Biochemist: The target is the Type II bacterial toxin-antitoxin system ParE-like toxin domain-containing protein.

Target sequence: MNRQVPLKLEILPRAKRFFKSIRRDKELSQKFQKQIKNLQLNPSLGTLKSGDLGGVFSMDIRHNKVEYELAYCVEQLEDGKILLIILAGTRENFYNELKTYMKTTTRLKRH

Starting minibinder: PESPAELAALLRELKQLARSGNFRRLRAIIREDPDRVARLFERLARRGRLFQALSVARQARSAVLKDPRLRELYRRYREALSQ

Modelled complex:
Amino acid sequence: MNRQVPLKLEILPRAKRFFKSIRRDKELSQKFQKQIKNLQLNPSLGTLKSGDLGGVFSMDIRHNKVEYELAYCVEQLEDGKILLIILAGTRENFYNELKTYMKTTTRLKRH
Amino acid sequence: PESPAELAALLRELKQLARSGNFRRLRAIIREDPDRVARLFERLARRGRLFQALSVARQARSAVLKDPRLRELYRRYREALSQ
């Protein structure tokens, strides 16, 4: 019997804000929590993206006729693999928002 | 100071070391010349590749957090993703 250890979980801040925004909807929150636990055991359950989003997976979650999306990836760190939750939200404009988020630019002054 | 081509080669090397699990060498590169790694991260951030800079930093977090300049860049870049 080859029981797998769940991946450690890290959640990026914009996804955290989304999860806080839905916390009063207990059914939706539980659906996300259950899917994330499943992904920690088997990240291949989602759909692997291509192009600008290469290496990123997505998973659809339906709730009360609304479609939600969860974007994540797996990263190999020095102390093991993690499941990294990148973004979550409703399907409307989700992938454009994800592309923009992953291309975030900062202008850091040189001192 | 490194050329853009030299920084691109550094990035490729760091990513390859992480993919192969050679974290000892990855950390050594960072510890040997943290300013060069900082310049790589700054270039990535300016060119819309902040997520990739943070990915590399996460892969060798212990070495990054030990250097004051890299630690501050890591903190700032994580904060930028919270916007």
């Amino acid at each position: 019997m080859n029981r797998q250890v769940p991946l450690k979980l890290e959640i990026l801040p914009r996804a955290k804000r989304f999860f806080k925004s839905i916390r009063r909807d207990k059914e939706l929150s539980q659906k996300f929590q259950k899917q994330i636990k499943n992904l920690q055991l088997n990240p291949s359950l989602g759909t692997l993206k291509s192009g600008d989003l290469g290496g990123v997976f997505s998973m659809d979650i339906r709730h009360n006729k609304v479609e939600y999306e969860l974007a994540y990836c797996v990263e190999q760190l020095e102390d093991g693999k993690i499941l990294l939750i990148i973004l979550a939200g409703t399907r409307e404009n989700f992938y454009n928002e994800l592309k923009t988020y992953m291309k975030t630019t900062t202008r850091l002054k040189r001192h | 100071p490194e050329s853009p081509a030299e920084l691109a080669a550094l990035l490729r090397e760091l990513k390859q070391l992480a993919r192969s699990g050679n974290f000892r060498r990855l950390r050594a590169i960072i510890r040997e010349d943290p300013d060069r790694v900082a310049r790589l991260f700054e270039r990535l951030a300016r060119r819309g590749r902040l997520f990739q800079a943070l990915s590399v930093a996460r892969q060798a977090r212990s070495a990054v957090l030990k250097d004051p300049r890299l630690r501050e860049l890591y903190r700032r870049y994580r904060e930028a993703l919270s916007q």

Structural biologist: All structures and binding changes here are computed predictions, not laboratory measurements.

Biochemist: What does the first round, p.Arg61Gln in helix 5, do?

Structural biologist: It gives a poorer predicted binder. Arg61 forms a salt bridge with target Glu10, and the variant has no reliable pose. Neutral glutamine cannot pair charges, which may explain the loss.

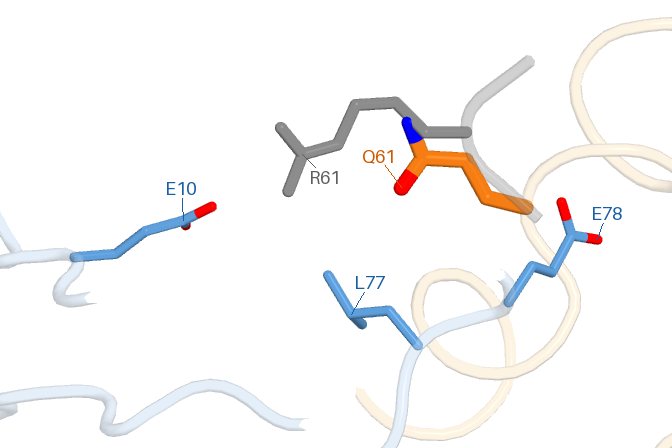
p.Arg61Gln near target Glu10, Leu77 and Glu78, with the old side chain gray, the new one orange and target residues blue. Only one of the repeated predictions is pictured each time, with dashes for its possible hydrogen bonds; the discussion ignores those that don't recur across predictions.

Biochemist: And p.Gln59Phe, in helix 4?

Structural biologist: That is a large predicted loss. Gln59 rests against target Leu77, whereas the variant cannot be placed with confidence. A rigid aromatic ring may be too bulky here.

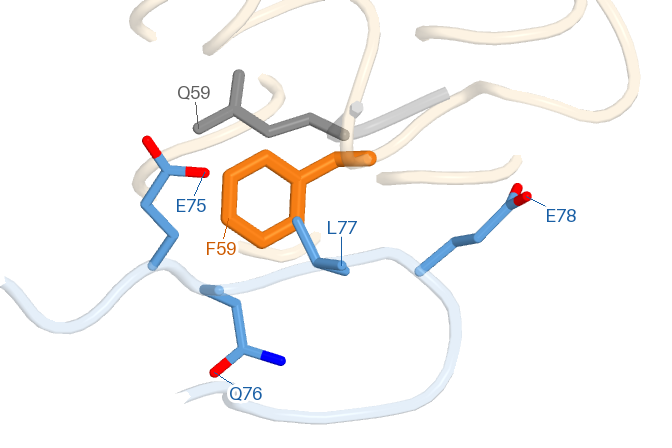
p.Gln59Phe overlaid on the earlier pose, beside target Glu75 through Glu78.

Biochemist: What about p.Gln59Asn?

Structural biologist: It also scores far below the baseline, still the starting design, and its pose is uncertain. Bulk cannot be the whole story, since asparagine is smaller; perhaps its amide sits poorly against target Leu77.

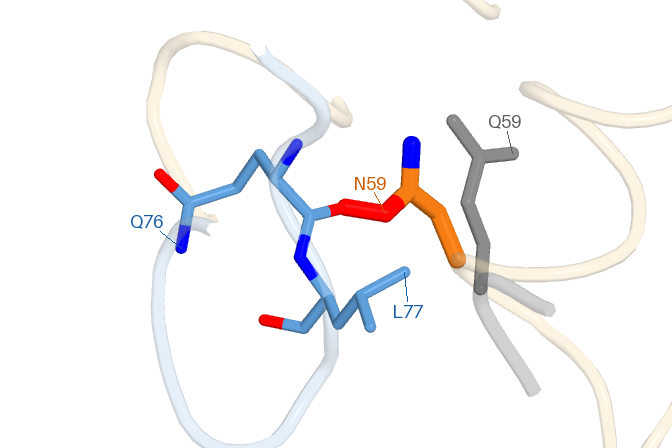
p.Gln59Asn beside target Gln76 and Leu77.

Biochemist: How does p.Leu50Thr in helix 4 fare?

Structural biologist: It is predicted to bind far more tightly and becomes the baseline. Leucine simply lies against target Thr104. Threonine keeps that contact, adds a backbone-to-backbone hydrogen bond there, and hydrogen-bonds to the backbones of target Thr104 and Thr106 and the latter's side chain. Binder Ala45 also settles against that Thr106. A small hydroxyl-bearing residue seems to suit this loop's exposed polar groups.

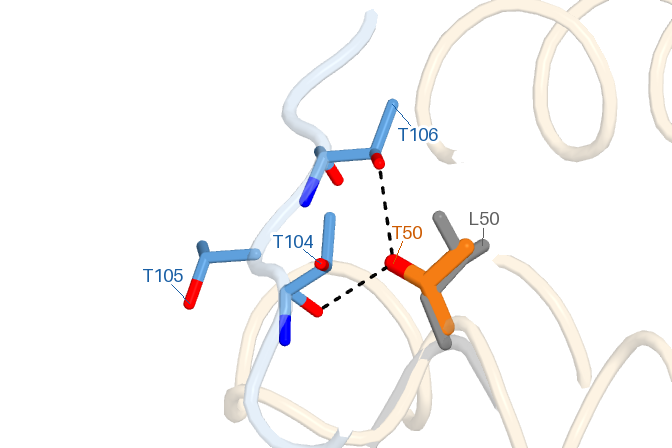
p.Leu50Thr with target Thr104, Thr105 and Thr106.

Biochemist: What happens with p.Leu73Trp in helix 6?

Structural biologist: It is expected to reduce affinity sharply. Leu73 makes a hydrophobic contact with target Leu108, and with tryptophan no dependable pose emerges. The much larger indole may not fit.

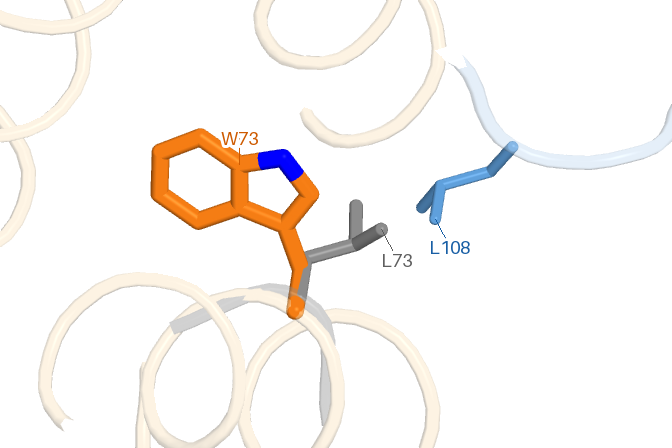
p.Leu73Trp overlaid on the earlier pose, near target Leu108.

Biochemist: And p.Leu81Met, in the same helix?

Structural biologist: That is a predicted gain, and it joins Thr50 in the baseline. Both residues nestle against target Tyr101 and Thr104 and make a backbone hydrogen bond to that tyrosine. The contacts therefore don't explain the gain, though flexible methionine might fit more comfortably.

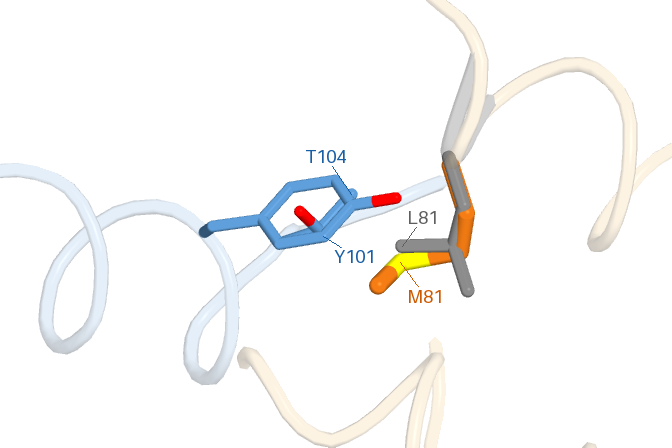
p.Leu81Met with target Tyr101 and Thr104.

Biochemist: What does p.Thr50Ile do?

Structural biologist: The variant is predicted to bind more weakly, so Thr50 stays. Isoleucine keeps the backbone pairing with target Thr104 and touches Thr105, but loses the hydroxyl's bonds to target Thr104 and Thr106. Backbone bonding to target Thr105 shifts from binder Gly48 to Ala45 and Arg46, and binder Gln59 and Ser62 lose backbone bonds to target Glu78. Since isoleucine branches like threonine, the hydroxyl is probably what matters.

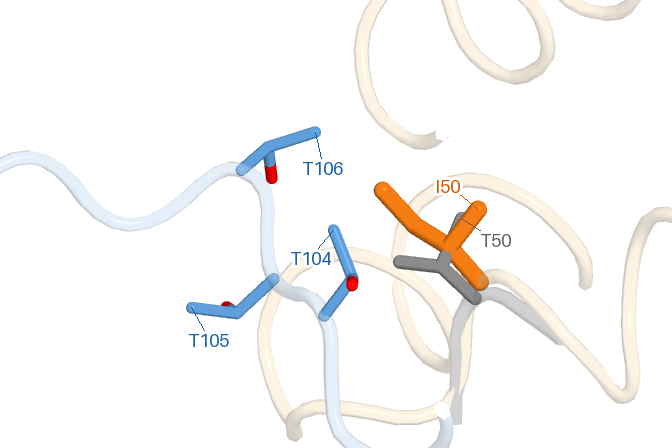
p.Thr50Ile beside target Thr104 through Thr106.

Biochemist: How about p.Arg58Asn in helix 4?

Structural biologist: It is a much poorer predicted binder, with no trustworthy placement. Arg58 makes a salt bridge with target Glu75 and leans on target Leu84. Short, neutral asparagine likely does neither.

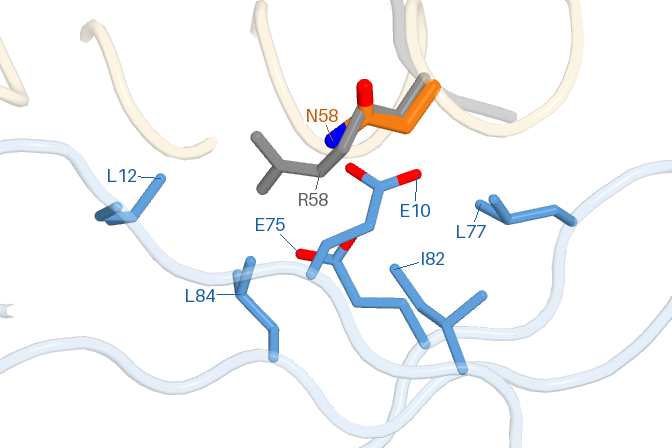
p.Arg58Asn overlaid on the earlier pose, with target residues including Glu75 and Leu84.

Biochemist: What comes of p.Phe23Tyr in helix 2?

Structural biologist: A large predicted loss. Phe23 lies across target Gln76, Leu77 and Glu78. Tyrosine adds only a hydroxyl, which might crowd the site or be buried without a partner, but the pose is too uncertain to tell.

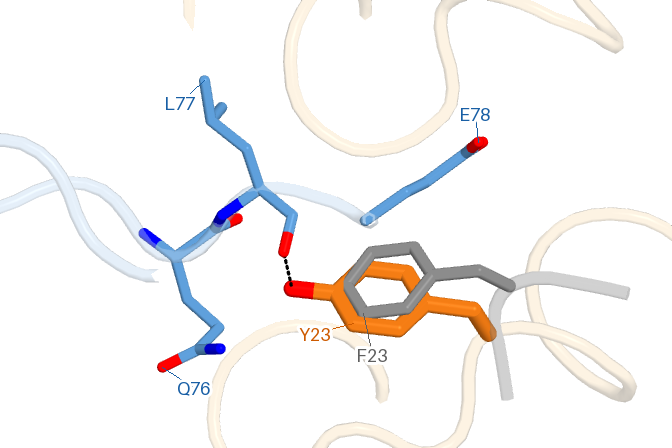
p.Phe23Tyr with target Gln76, Leu77 and Glu78.

Biochemist: And the round with p.Arg47His, in helix 3?

Structural biologist: It scores about level with the baseline and is not kept. Either side chain only grazes target Thr105, so there seems little to gain or lose.

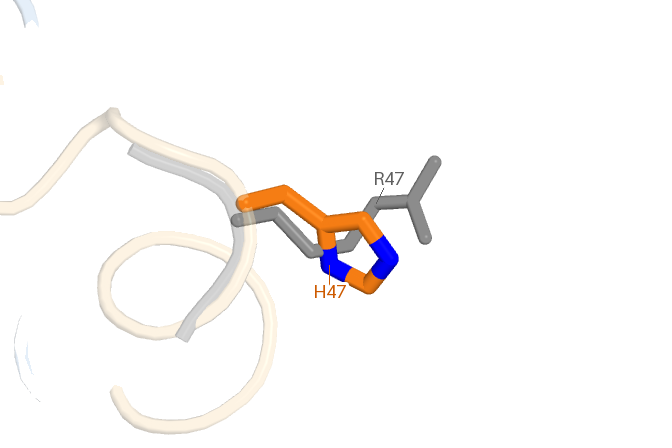
p.Arg47His, with no target residue close enough to draw.

Biochemist: What about p.Phe23Val?

Structural biologist: It is predicted to bind far more weakly. Valine reaches only Glu78 of the ring's target partners. Elsewhere, binder Arg58 leaves target Leu84, and binder Gly48 and Gln59 lose backbone bonds to target Thr105 and Glu78, respectively. Together with the tyrosine result, this suggests a site closely matched to phenylalanine.

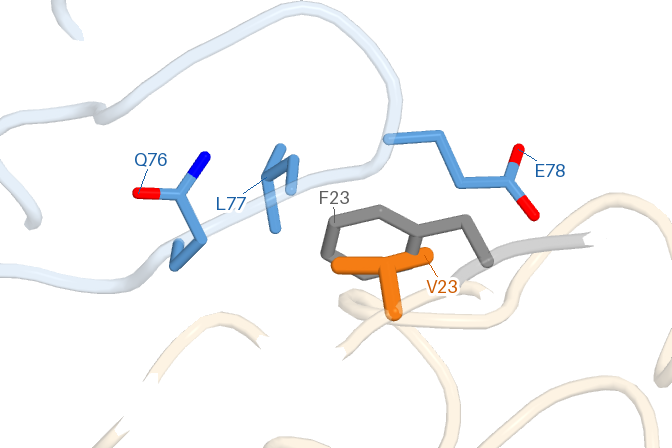
p.Phe23Val beside target Gln76 through Glu78.

Biochemist: How does p.Thr50Met compare with the baseline?

Structural biologist: It scores far below. Methionine makes the same contacts as isoleucine, with the same shift in bonding to target Thr105. Binder Ala45 and Arg58 also lose their packing against target Thr106 and Leu84, respectively. Leucine, isoleucine and methionine all trail threonine, again pointing to its hydroxyl.

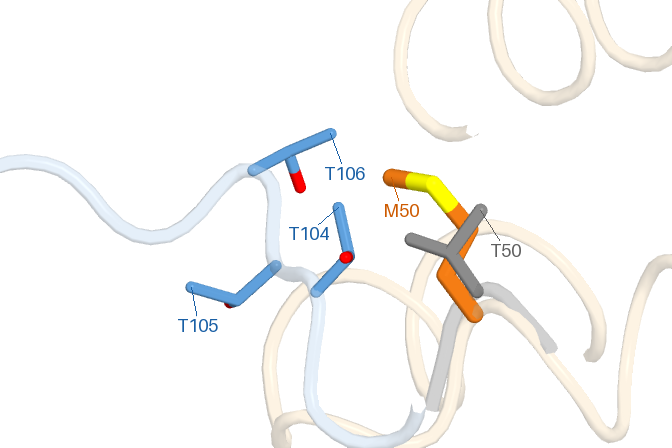
p.Thr50Met with target Thr104, Thr105 and Thr106.

Biochemist: And p.Phe51Met, next door?

Structural biologist: That substitution is expected to reduce affinity greatly, and it leaves the binding mode unresolved. Phe51 sits in a hydrophobic patch formed by target Leu12, Leu84, Ile86 and Met102. Methionine is also nonpolar, but probably cannot fill it as a broad ring does.

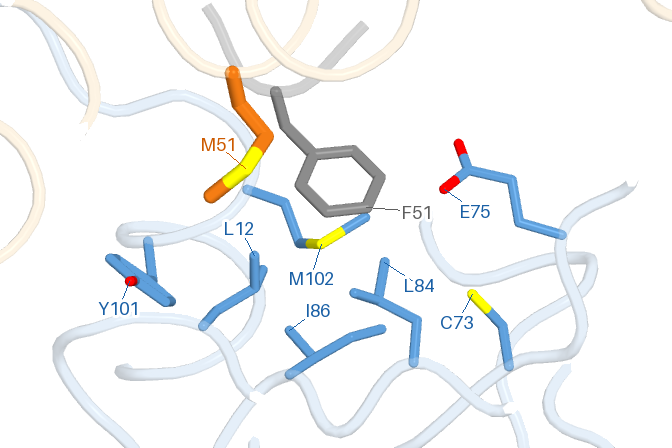
p.Phe51Met among target residues including Leu12, Leu84, Ile86 and Met102.

Biochemist: What does p.Gln59Ser give?

Structural biologist: A better predicted binder, carried forward with Thr50 and Met81. In this background, glutamine and serine both make a backbone-to-backbone hydrogen bond with target Glu78, so local contacts don't explain the gain. Farther away, binder Leu73 gains contact with target Leu108. Serine may be easier to accommodate than phenylalanine or asparagine, although those substitutions belong to the starting background.

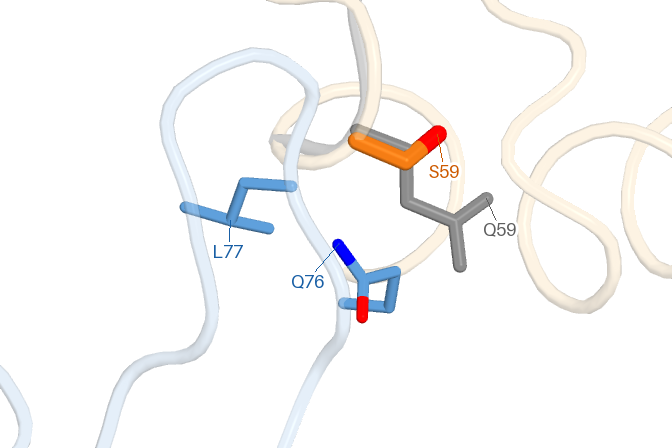
p.Gln59Ser beside target Gln76 and Leu77.

Biochemist: How does p.Arg58Tyr fare?

Structural biologist: It scores far below the new baseline, without a convincing pose. Neither tyrosine nor asparagine can replace the salt bridge to target Glu75, so positive charge, perhaps with arginine's reach, appears important.

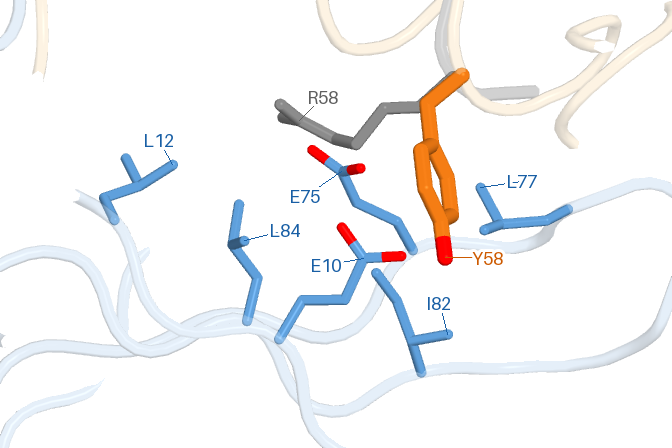
p.Arg58Tyr overlaid on the earlier pose, with target residues including Glu75 and Leu84.

Biochemist: What about p.Arg76Met in helix 6?

Structural biologist: Predicted binding is essentially unchanged, and Arg76 stays. Methionine keeps arginine's contact with target Leu108 and adds one with target Thr106, a reminder that extra contact need not bring a predicted gain.

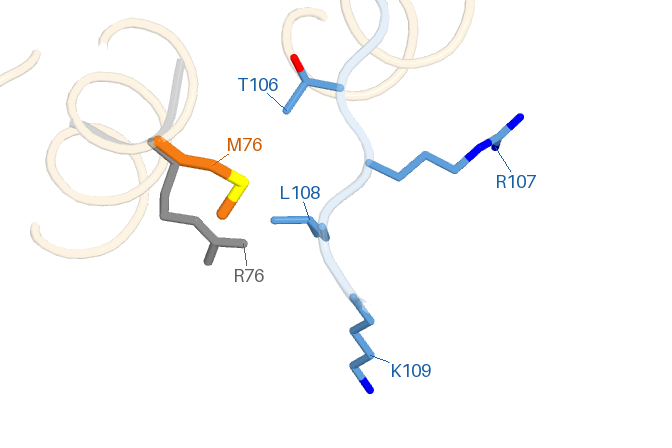
p.Arg76Met near target Thr106 through Lys109.

Biochemist: And p.Ala60Arg, in the loop between helices 4 and 5?

Structural biologist: It brings a large predicted loss. Ala60 only brushes target Glu78, and the variant has no clear docking position. Arginine might seem a natural partner for glutamate, but this short turn may not tolerate its size.

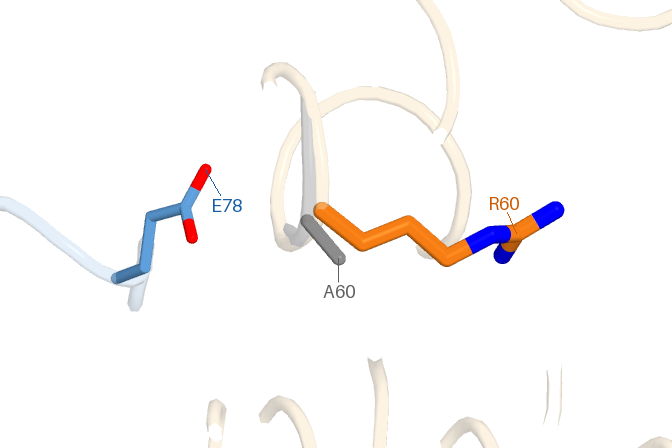
p.Ala60Arg overlaid on the earlier pose, near target Glu78.

Biochemist: What happens with p.Ser62Ala in helix 5?

Structural biologist: It scores about the same, so the baseline stands. Ser62 hydrogen-bonds to target Glu78 through backbone and side chain, while alanine makes no lasting contact. Binder Arg61 also loses its backbone bond to that glutamate, while binder Arg27 gains packing against it. These bonds may add little, or the new packing may compensate.

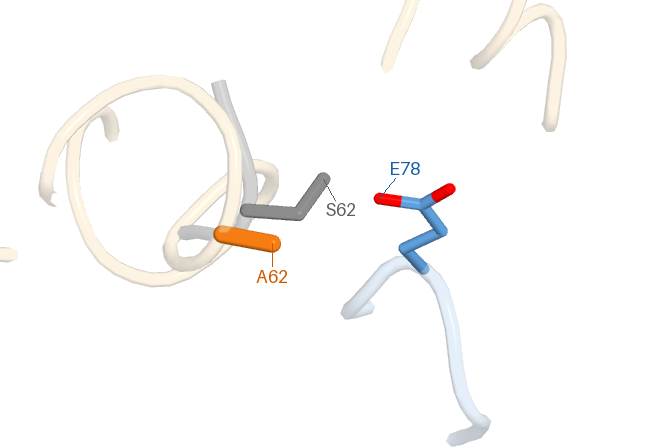
p.Ser62Ala beside target Glu78.

Biochemist: Which design is best overall?

Structural biologist: The one combining p.Leu50Thr, p.Leu81Met and p.Gln59Ser. It is a far better predicted binder than the start, with a confidently modelled interface.

Final sequence: PESPAELAALLRELKQLARSGNFRRLRAIIREDPDRVARLFERLARRGRTFQALSVARSARSAVLKDPRLRELYRRYREAMSQ

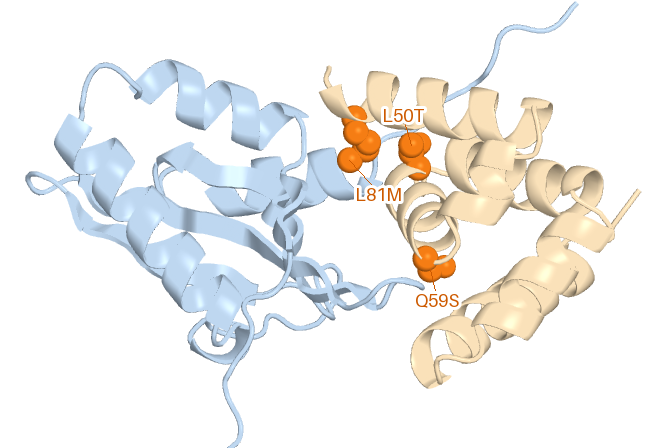
The final complex, with the target pale blue, the binder pale orange and the side chains of binder Thr50, Ser59 and Met81 as orange spheres.

Biochemist: So what does this target want from a binder?

Structural biologist: The predictions favor phenylalanine at binder position 51, in the target's hydrophobic patch, and at 23, across target Gln76 to Glu78. They favor arginines at 58 and 61, paired with target Glu75 and Glu10, and threonine at 50, hydrogen-bonding to the target's Thr104 to Thr106 loop. Flexible methionine suits position 81, against target Tyr101, and small serine suits 59.

They argue against replacing either phenylalanine, removing either of those charges, or putting a nonpolar residue at 50. Also disfavored are phenylalanine or asparagine at 59, arginine at 60 and tryptophan at 73.